The target is a DUF3276 family protein from Flavobacterium.

Target sequence: MPTKDLHTEKISRGSRTYFFDVKKSVNDGLYLKMSCSQKSHDGFEHFRLIVFERDILEFVAAVRKSAGEIQKLKQQPATVRKLRPK

Starting nanobody, numbered sequentially along the chain: QVQLVESGGGSVQAGGSLRLSCAASGQTSSIDVIGWFRQAPGKEREGVAALLPDHGTTYYADSVKGRFTVSLDNAKNTVYLQMNSLKPEDTALYYCAASLADSWRTSFRGGFDYWGQGTQVTVSA

Co-folded model of the target and the binder:
């Protein structure tokens, strides 16, 4: 039933787990299957997104840029300059 | 194109045990979730258990948690539902179902595309 993944990364956060699986299609194309699986009052929720090899670099760049924006927003109000000279 | 065949149903007395099997064939490497469902006469079909074959993750409905165990024999392409401490309320037609990786969301409420014909479980008081 399952084929062995070429590579797997996992991030567990209590009842929510993220999976990042590198897979090969029947046409020998490589892809990333990103999943989020979680316990719910209905039993479970399982979400997935496929990122094909040809899109992976642009996908990663977009995620990295978005993460950077989150970090910038978390730094407000970081106006007290710890680099300020005395 | 996945085919699913359930077996192992039957009649037992309350407190008894049964093991159901779901044999999968066809494009089984595409299966992302296997679920067990049941439907009692006059009731809506409900989810019982789910297994993520790639990771071994399992989920259960509250009504069966601690009594039922889902497992996978990868060599046989077969998922099992071990049912212990059976109650008359567990009487139902049991189905296995499969969800492929091309669905964005799967839960007990939807996202299963392939279904077996079911196997009957009857639990007498």
């Amino acid at each position: 039933m399952p084929t062995k993944d070429l590579h797997t990364e996992k991030i567990s956060r209590g009842s929510r787990t993220y999976f990042f699986d590198v897979k090969k299609s029947v046409n020998d194309g490589l892809y990333l299957k990103m999943s989020c699986s979680q316990k719910s009052h209905d039993g479970f929720e399982h979400f997935r997104l496929i990122v094909f090899e040809r899109d992976i670099l642009e996908f990663v760049a977009a995620v990295r840029k978005s993460a950077g924006e989150i970090q910038k927003l978390k730094q407000q109000p970081a106006t007290v300059r710890k680099l300020r000279p005395k | 194109q996945v085919q699913l065949v359930e077996s192992g149903g039957g009649s037992v007395q309350a407190g008894g045990s049964l093991r159901l099997s779901c044999a999968a064939s066809g494009q089984t490497s595409s299966i992302d979730v296997i679920g067990w469902f049941r439907q009692a006469p006059g009731k809506e079909r409900e989810g019982v258990a789910a297994l993520l074959p790639d990771h071994g993750t399992t989920y259960y409905a509250d009504s069966v948690k601690g009594r039922f165990t889902v497992s996978l024999d990868n060599a046989k392409n077969t998922v099992y539902l071990q049912m212990n401490s059976l109650k008359p309320e567990d009487t139902a037609l049991y189905y296995c179902a499969a969800s492929l990786a091309d669905s964005w969301r799967t839960s007990f409420r939807g996202g299963f595309d392939y279904w077996g014909q079911g196997t009957q479980v009857t639990v007498s008081a």

The structures and binding effects described here may be plausible, but they are computed, not measured.

Q: What does Asp32Asn+Asp54Tyr do to the starting nanobody, the first parent?

A: It is predicted to impair binding severely. In the parent, Asp32 in CDR1 forms salt bridges with target Lys33 and Arg48, and Asp54 in CDR2 with target Lys23 and Lys33. The candidate has no reliable modelled position, but removing negative charge from this basic patch is a likely cause. The parent stays.

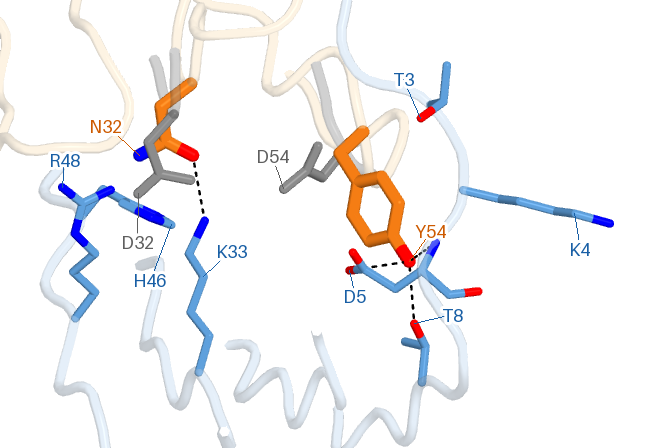
Asp32Asn+Asp54Tyr, with old side chains in gray, new ones in orange and target residues, including Asp5, Lys33 and Arg48, in blue. Each close-up shows one of several predicted models, with close polar atoms joined by dashes; only those that persist from model to model count as bonds in the text.

Q: How does His55Leu+Thr106Ile+Phe108Asp fare?

A: It scores far below the parent and is dropped. Its placement is uncertain, so only the old contacts offer clues. Leucine cannot reproduce the hydrogen bond from binder His55 to target Asp21, and aspartate puts a charge where binder Phe108 lies against target Gly43 and Phe44.

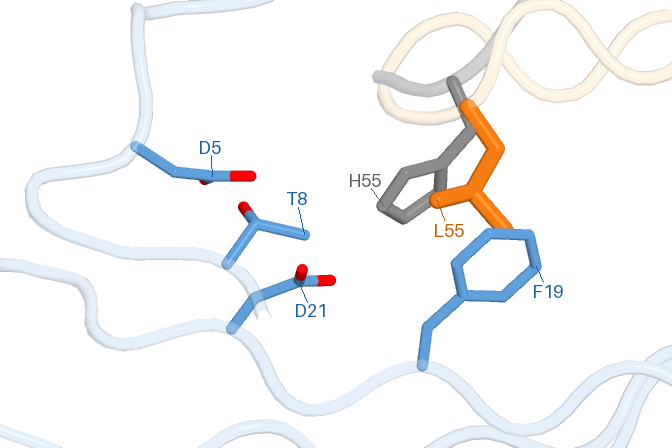
His55Leu, overlaid on the parent's pose, with target Thr8, Phe19 and Asp21.

Q: What follows from Ser99Asp+Ser103Ala+Phe108Tyr, all in CDR3?

A: The predicted effect is strongly negative, and the parent stays. The parent's Ser99 only grazes target Arg48, its Ser103 bonds to that arginine through the backbone, and its Phe108 rests on target Phe44. No dependable structure emerges for the candidate, and these contacts do not explain so large a loss.

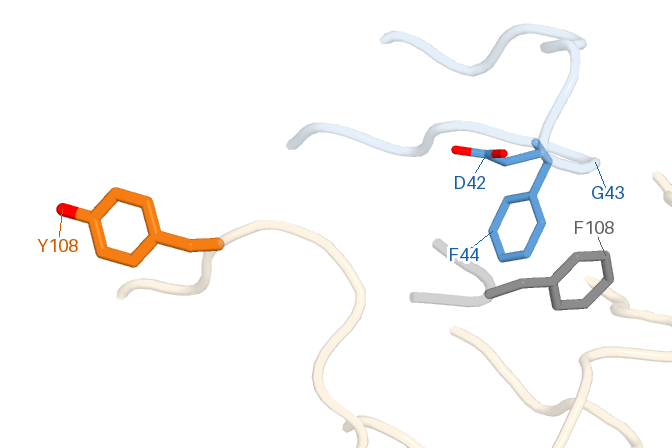
Phe108Tyr, overlaid on the parent's pose, with target Asp42, Gly43 and Phe44.

Q: How does Thr28Ile+Tyr59Ala+Arg105Gly compare with the parent?

A: The modelled interface deteriorates, so the edits are discarded. Binder Ala59 still touches target Phe44 but lacks the tyrosine's hydrogen bond to Ser37 and its packing against Gln38 and Lys39. Binder Gly105 gives up a salt bridge to target Glu45 and packing against Phe47. Either truncation could be costly, while position 28 keeps its contact with target Met1.

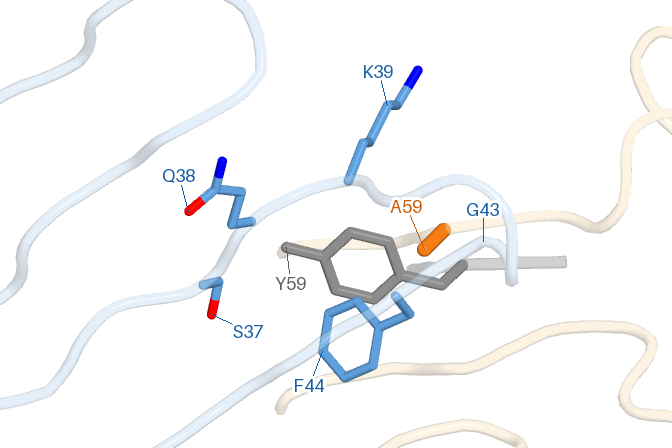
Tyr59Ala with target Ser37, Gln38, Lys39 and Phe44.

Q: What happens with Ala101Leu+Asp102Gly+Thr106Val in CDR3?

A: This candidate is predicted to improve binding and becomes the parent. Binder Leu101 lies against target Lys33 and Ile50, which alanine hardly reaches. Binder Val106 keeps the backbone hydrogen bond to target His46 and, in place of threonine's bond to Arg48, extends its packing from Phe44 to His46 and Arg48. The removed Asp102 has no steady partner. Better nonpolar coverage of the target's strands may explain the gain, though no edit is isolated.

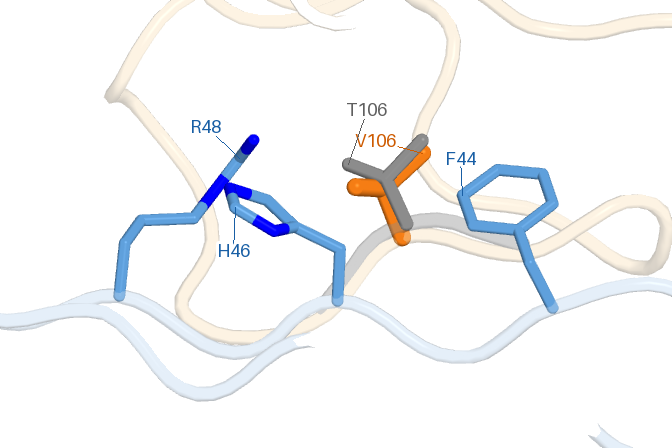
Thr106Val with target Phe44, His46 and Arg48.

Q: What is the effect of Ile34Val+Pro53Thr?

A: Predicted binding is essentially unchanged, and the parent is retained. In CDR1, the shorter Val34 nearly loses touch with target Met1, while Thr53 in CDR2 meets target Pro2 as proline does. Elsewhere, binder His55 gains contact with target Thr8 and binder Tyr59 loses its bond to target Ser37, so small shifts may cancel.

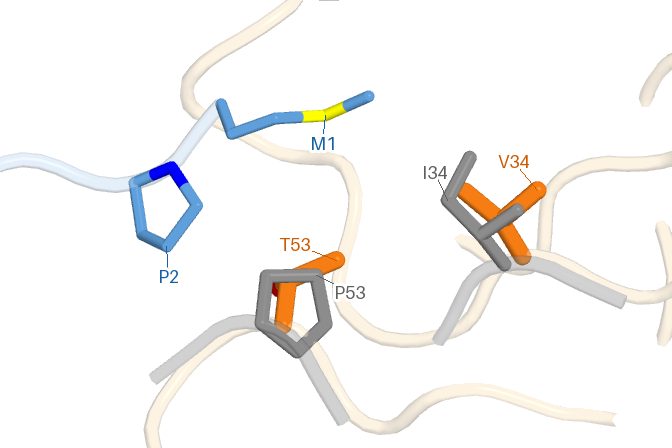
Ile34Val+Pro53Thr with target Met1 and Pro2.

Q: Where does Ile31Val+Val33Thr+Leu52Gln land?

A: It scores below the parent and is set aside. Binder Gln52 adds hydrogen bonds to target Ser37 and His46, and binder Val31 settles against target Met1. However, binder Thr33 largely loses valine's packing against target Phe44 and His46. The new bonds may not repay the cost of burying polar groups beside these rings.

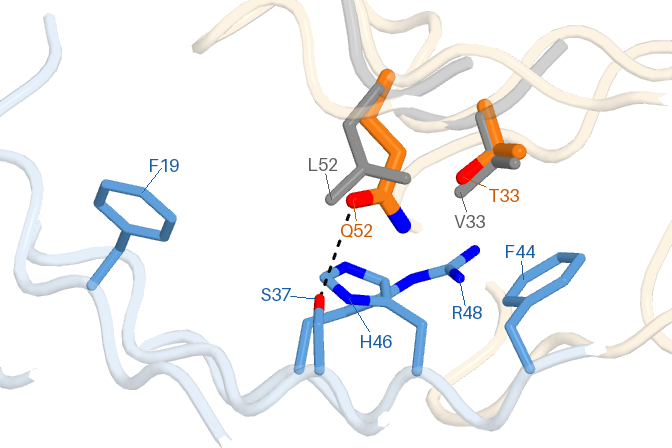
Val33Thr+Leu52Gln with target Ser37, Phe44 and His46.

Q: What does Phe108Tyr+Arg109Lys do?

A: The predicted effect is neutral, so the parent stays. Binder Tyr108 covers target Gly43 and Phe44 just as phenylalanine does, while binder Lys109 loses arginine's salt bridge to target Asp42. That bridge to a target loop seems dispensable, unless the tyrosine compensates for it.

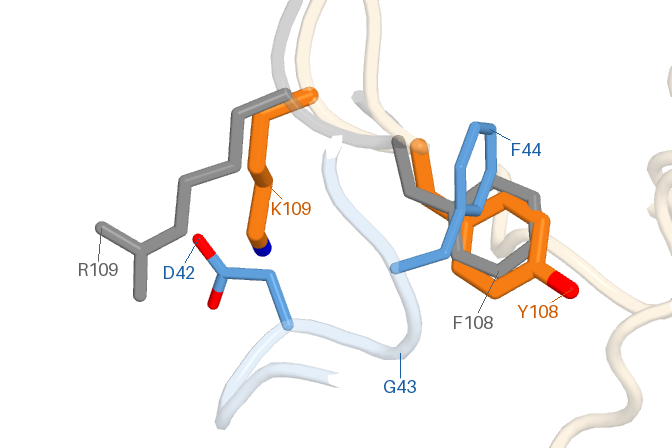
Phe108Tyr+Arg109Lys with target Asp42, Gly43 and Phe44.

Q: How does the complex respond to Thr28His+Phe108Pro+Gly111Glu?

A: The edits are predicted to destabilize it greatly and are rejected. The parent's Thr28 touches target Met1, and its Gly111 brushes target Arg48, but the new contacts cannot be assigned reliably. Proline removes the binder ring that covers target Phe44, and adding it while replacing a flexible glycine could also distort CDR3.

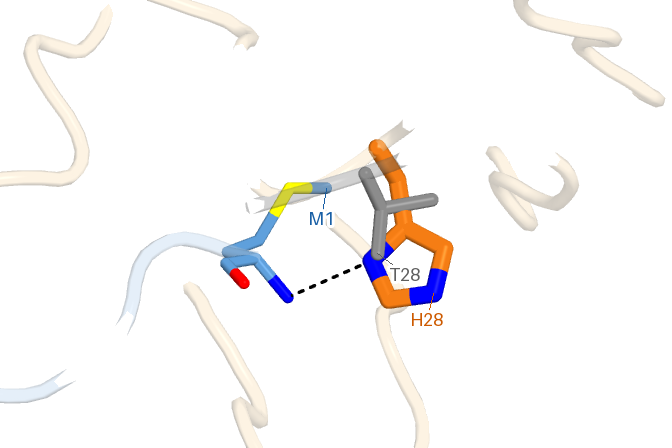
Thr28His with target Met1.

Q: What comes of Pro53Thr+Trp104Gly?

A: The modelled interface improves, making this the new parent. Binder Gly104 loses tryptophan's packing against target Phe47 but keeps its backbone pairing with target Arg48, and the backbones of binder Gly102 and Gly104 gain hydrogen bonds to that arginine. Glycine may let CDR3 fit the strand more closely. Binder Thr53 still touches target Pro2; it was neutral alongside Ile34Val, which points toward Trp104Gly without isolating it.

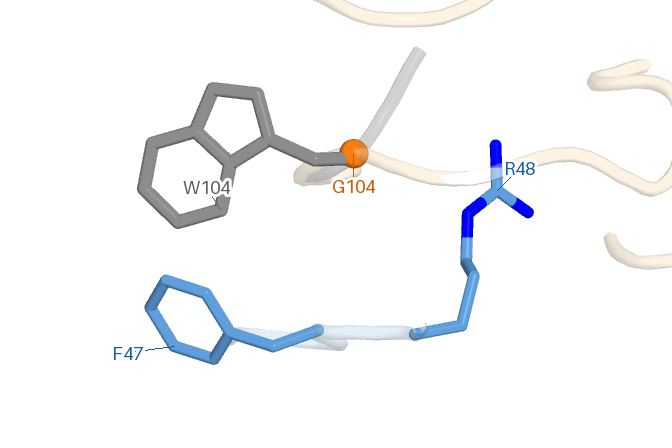
Trp104Gly with target Phe47 and Arg48.

Q: How does Tyr59Phe+Ser99Asn+Arg105Tyr perform?

A: It is predicted to impair binding and is not kept. Binder Phe59 retains the ring's packing but has no hydroxyl to bond with the backbone of target Gln38. Binder Tyr105 lies against target Glu45 and Phe47 without arginine's salt bridge. Since position 99 still bonds to target Arg48, the polar contacts lost at 59 and 105 are the likelier cause.

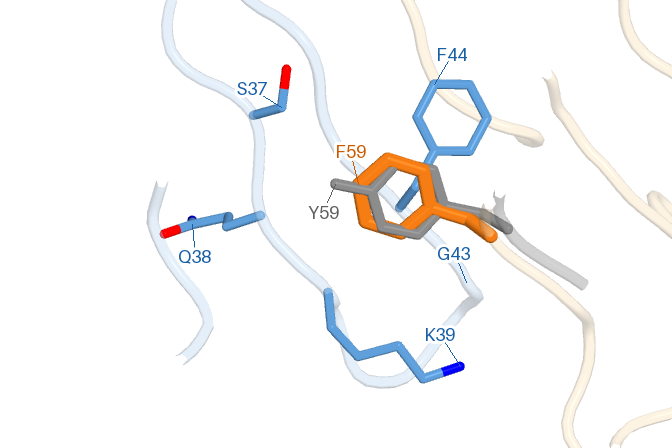
Tyr59Phe with target Ser37, Gln38, Lys39 and Phe44.

Q: What about Thr28Pro+Tyr59Asp+Ser103Asp?

A: The predicted effect is negative, leaving the parent in place. Binder Pro28 loses threonine's hydrogen bonds to target Met1. Binder Asp59 gives up target Gln38 and forms a salt bridge with target Lys39, but binder Asp62 loses its own bridge to that lysine, so the new pair may merely replace an old one. Position 103 keeps its contacts.

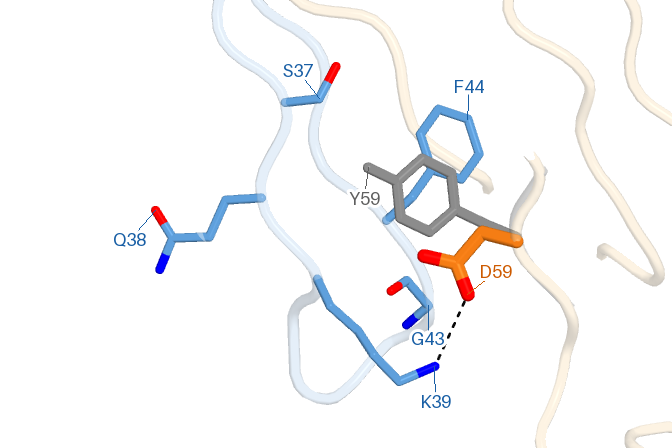
Tyr59Asp with target Gln38, Lys39 and Phe44.

Q: What results from Asp32Tyr+Leu52His+Arg105Gln?

A: The candidate scores far below the parent and is dropped. With no trustworthy model of the complex, the explanation rests on what is removed: the salt bridges from binder Asp32 to target Lys33 and Arg48, and from binder Arg105 to target Glu45. Histidine also brings polarity where binder Leu52 meets target Phe44 and His46.

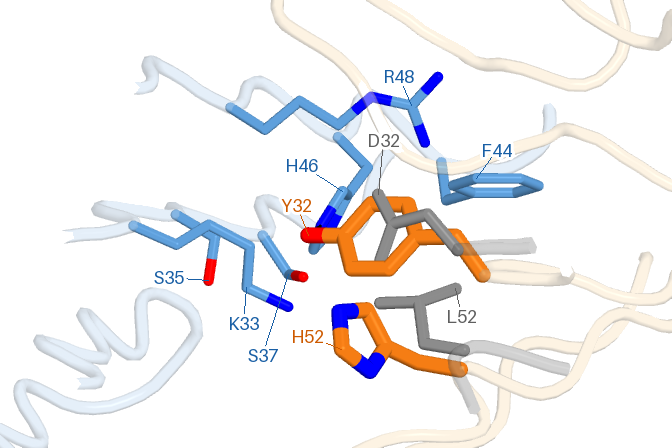
Asp32Tyr+Leu52His with target Lys33, Phe44, His46 and Arg48.

Q: How does Asp32Val+Leu52Gln+Leu101Met fare?

A: It is predicted to destabilize the complex severely, and the parent stays. The candidate's position is unresolved, so whether binder Met101 keeps leucine's contacts with target Tyr31 and Lys33 is unknown. Asparagine, tyrosine and valine at binder position 32 all accompany large losses. This suggests that its charge matters, although other edits are always present.

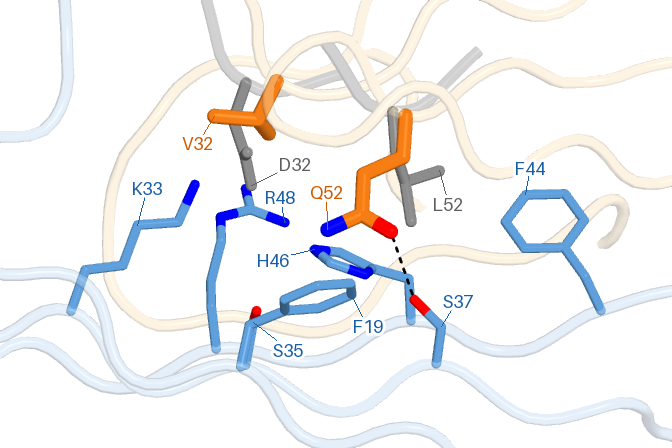
Asp32Val+Leu52Gln with target Lys33, Phe44, His46 and Arg48.

Q: What happens with Thr28Lys+Gly104Phe+Phe108Met?

A: The modelled interface deteriorates sharply, and the edits are discarded. Binder Phe104 packs against target Phe47 and Arg48 but loses glycine's extra backbone bond to the arginine. Binder Met108 no longer covers target Gly43, and binder Lys28 lacks threonine's side-chain bond to target Met1. Contacts with target Gln38 and the salt bridge to Lys39 also disappear, hinting that the nanobody shifts as a whole.

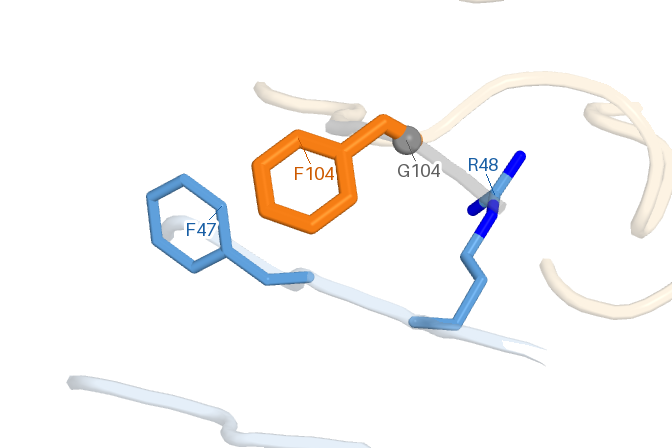
Gly104Phe with target Phe47 and Arg48.

Q: What is the effect of Ile34Val+Ser99Ala+Ser103Asn?

A: The combination is predicted to stabilize the complex and becomes the parent. Binder Asn103, like serine, touches target Leu49 and bonds to the backbone of Ile50. Binder Ala99 loses a hydrogen bond to target Arg48, binder Val34 draws back from target Met1, and binder Val33 regains contact with target His46. These contacts do not readily explain the gain.

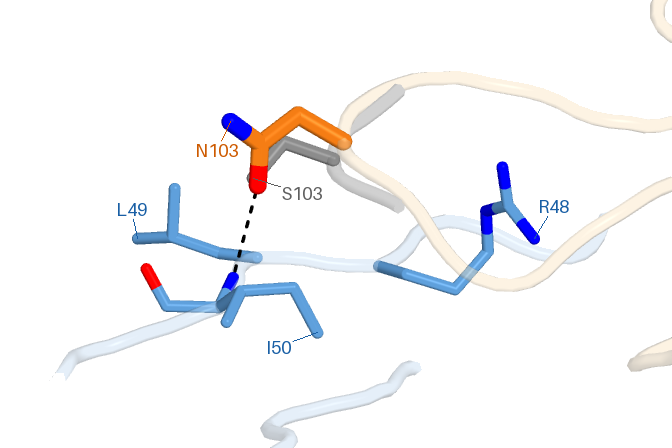
Ser103Asn with target Arg48, Leu49 and Ile50.

Q: How does Thr53Pro+Asn103Ser, which restores two starting residues, compare?

A: It scores below the parent, which is retained. Binder Pro53 touches target Met1 as well as Pro2, and binder Ser103 makes the same contacts as asparagine. Binder His55 loses contact with target Thr8, which may contribute, but the cause is unclear.

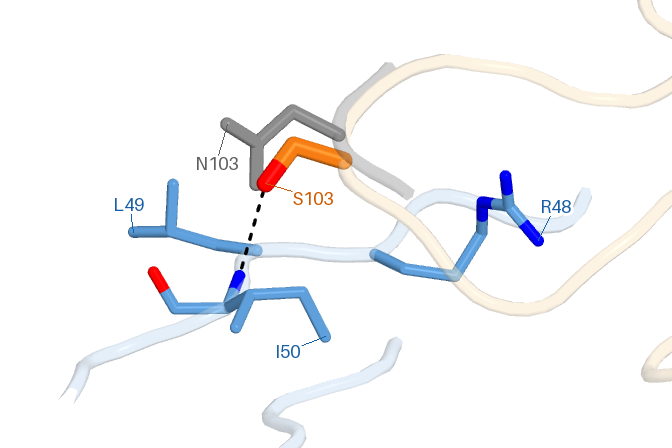
Asn103Ser with target Arg48, Leu49 and Ile50.

The best design carries Ile34Val+Pro53Thr+Ser99Ala+Ala101Leu+Asp102Gly+Ser103Asn+Trp104Gly+Thr106Val and is predicted to bind far better than the starting nanobody.

Its sequence: QVQLVESGGGSVQAGGSLRLSCAASGQTSSIDVVGWFRQAPGKEREGVAALLTDHGTTYYADSVKGRFTVSLDNAKNTVYLQMNSLKPEDTALYYCAAALLGNGRVSFRGGFDYWGQGTQVTVSA

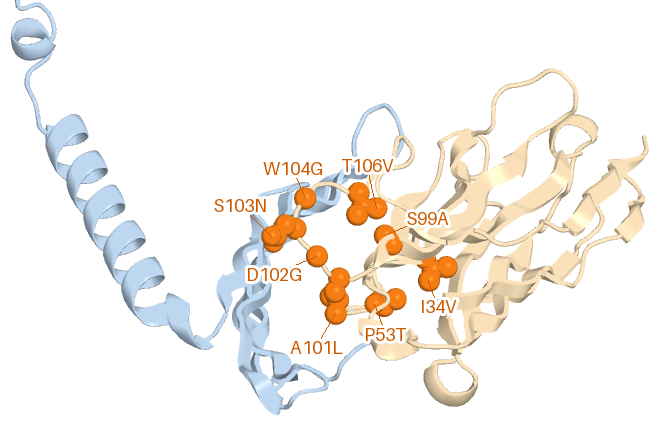
The whole final complex, with the target in pale blue, the binder in pale orange and side chains that differ from the start as orange spheres.

The predictions favor a binder whose CDR3 backbone runs along the target strand from His46 to Ile50. The best version has glycines at 102 and 104, asparagine at 103, and nonpolar Leu101 and Val106 to cover target Lys33, Phe44 and Arg48. Threonine at 53 accompanies this loop, though these preferences all come from combined edits.

They also favor keeping complementary charges: binder Asp32 and Asp54 facing target Lys23, Lys33 and Arg48, and binder Arg105 facing target Glu45. Binder position 59 appears to need tyrosine's ring and hydroxyl near target Gln38. Around target Phe44 and His46, the preferred binder side chains are nonpolar at 33 and 52 and aromatic at 108.

The predictions argue against neutralizing those charges, making positions 33 and 52 polar, or removing the ring at 108, and they give no support to a bulky side chain at 104. An added hydrogen bond or salt bridge is not enough to improve predicted binding when existing contacts are lost along the way.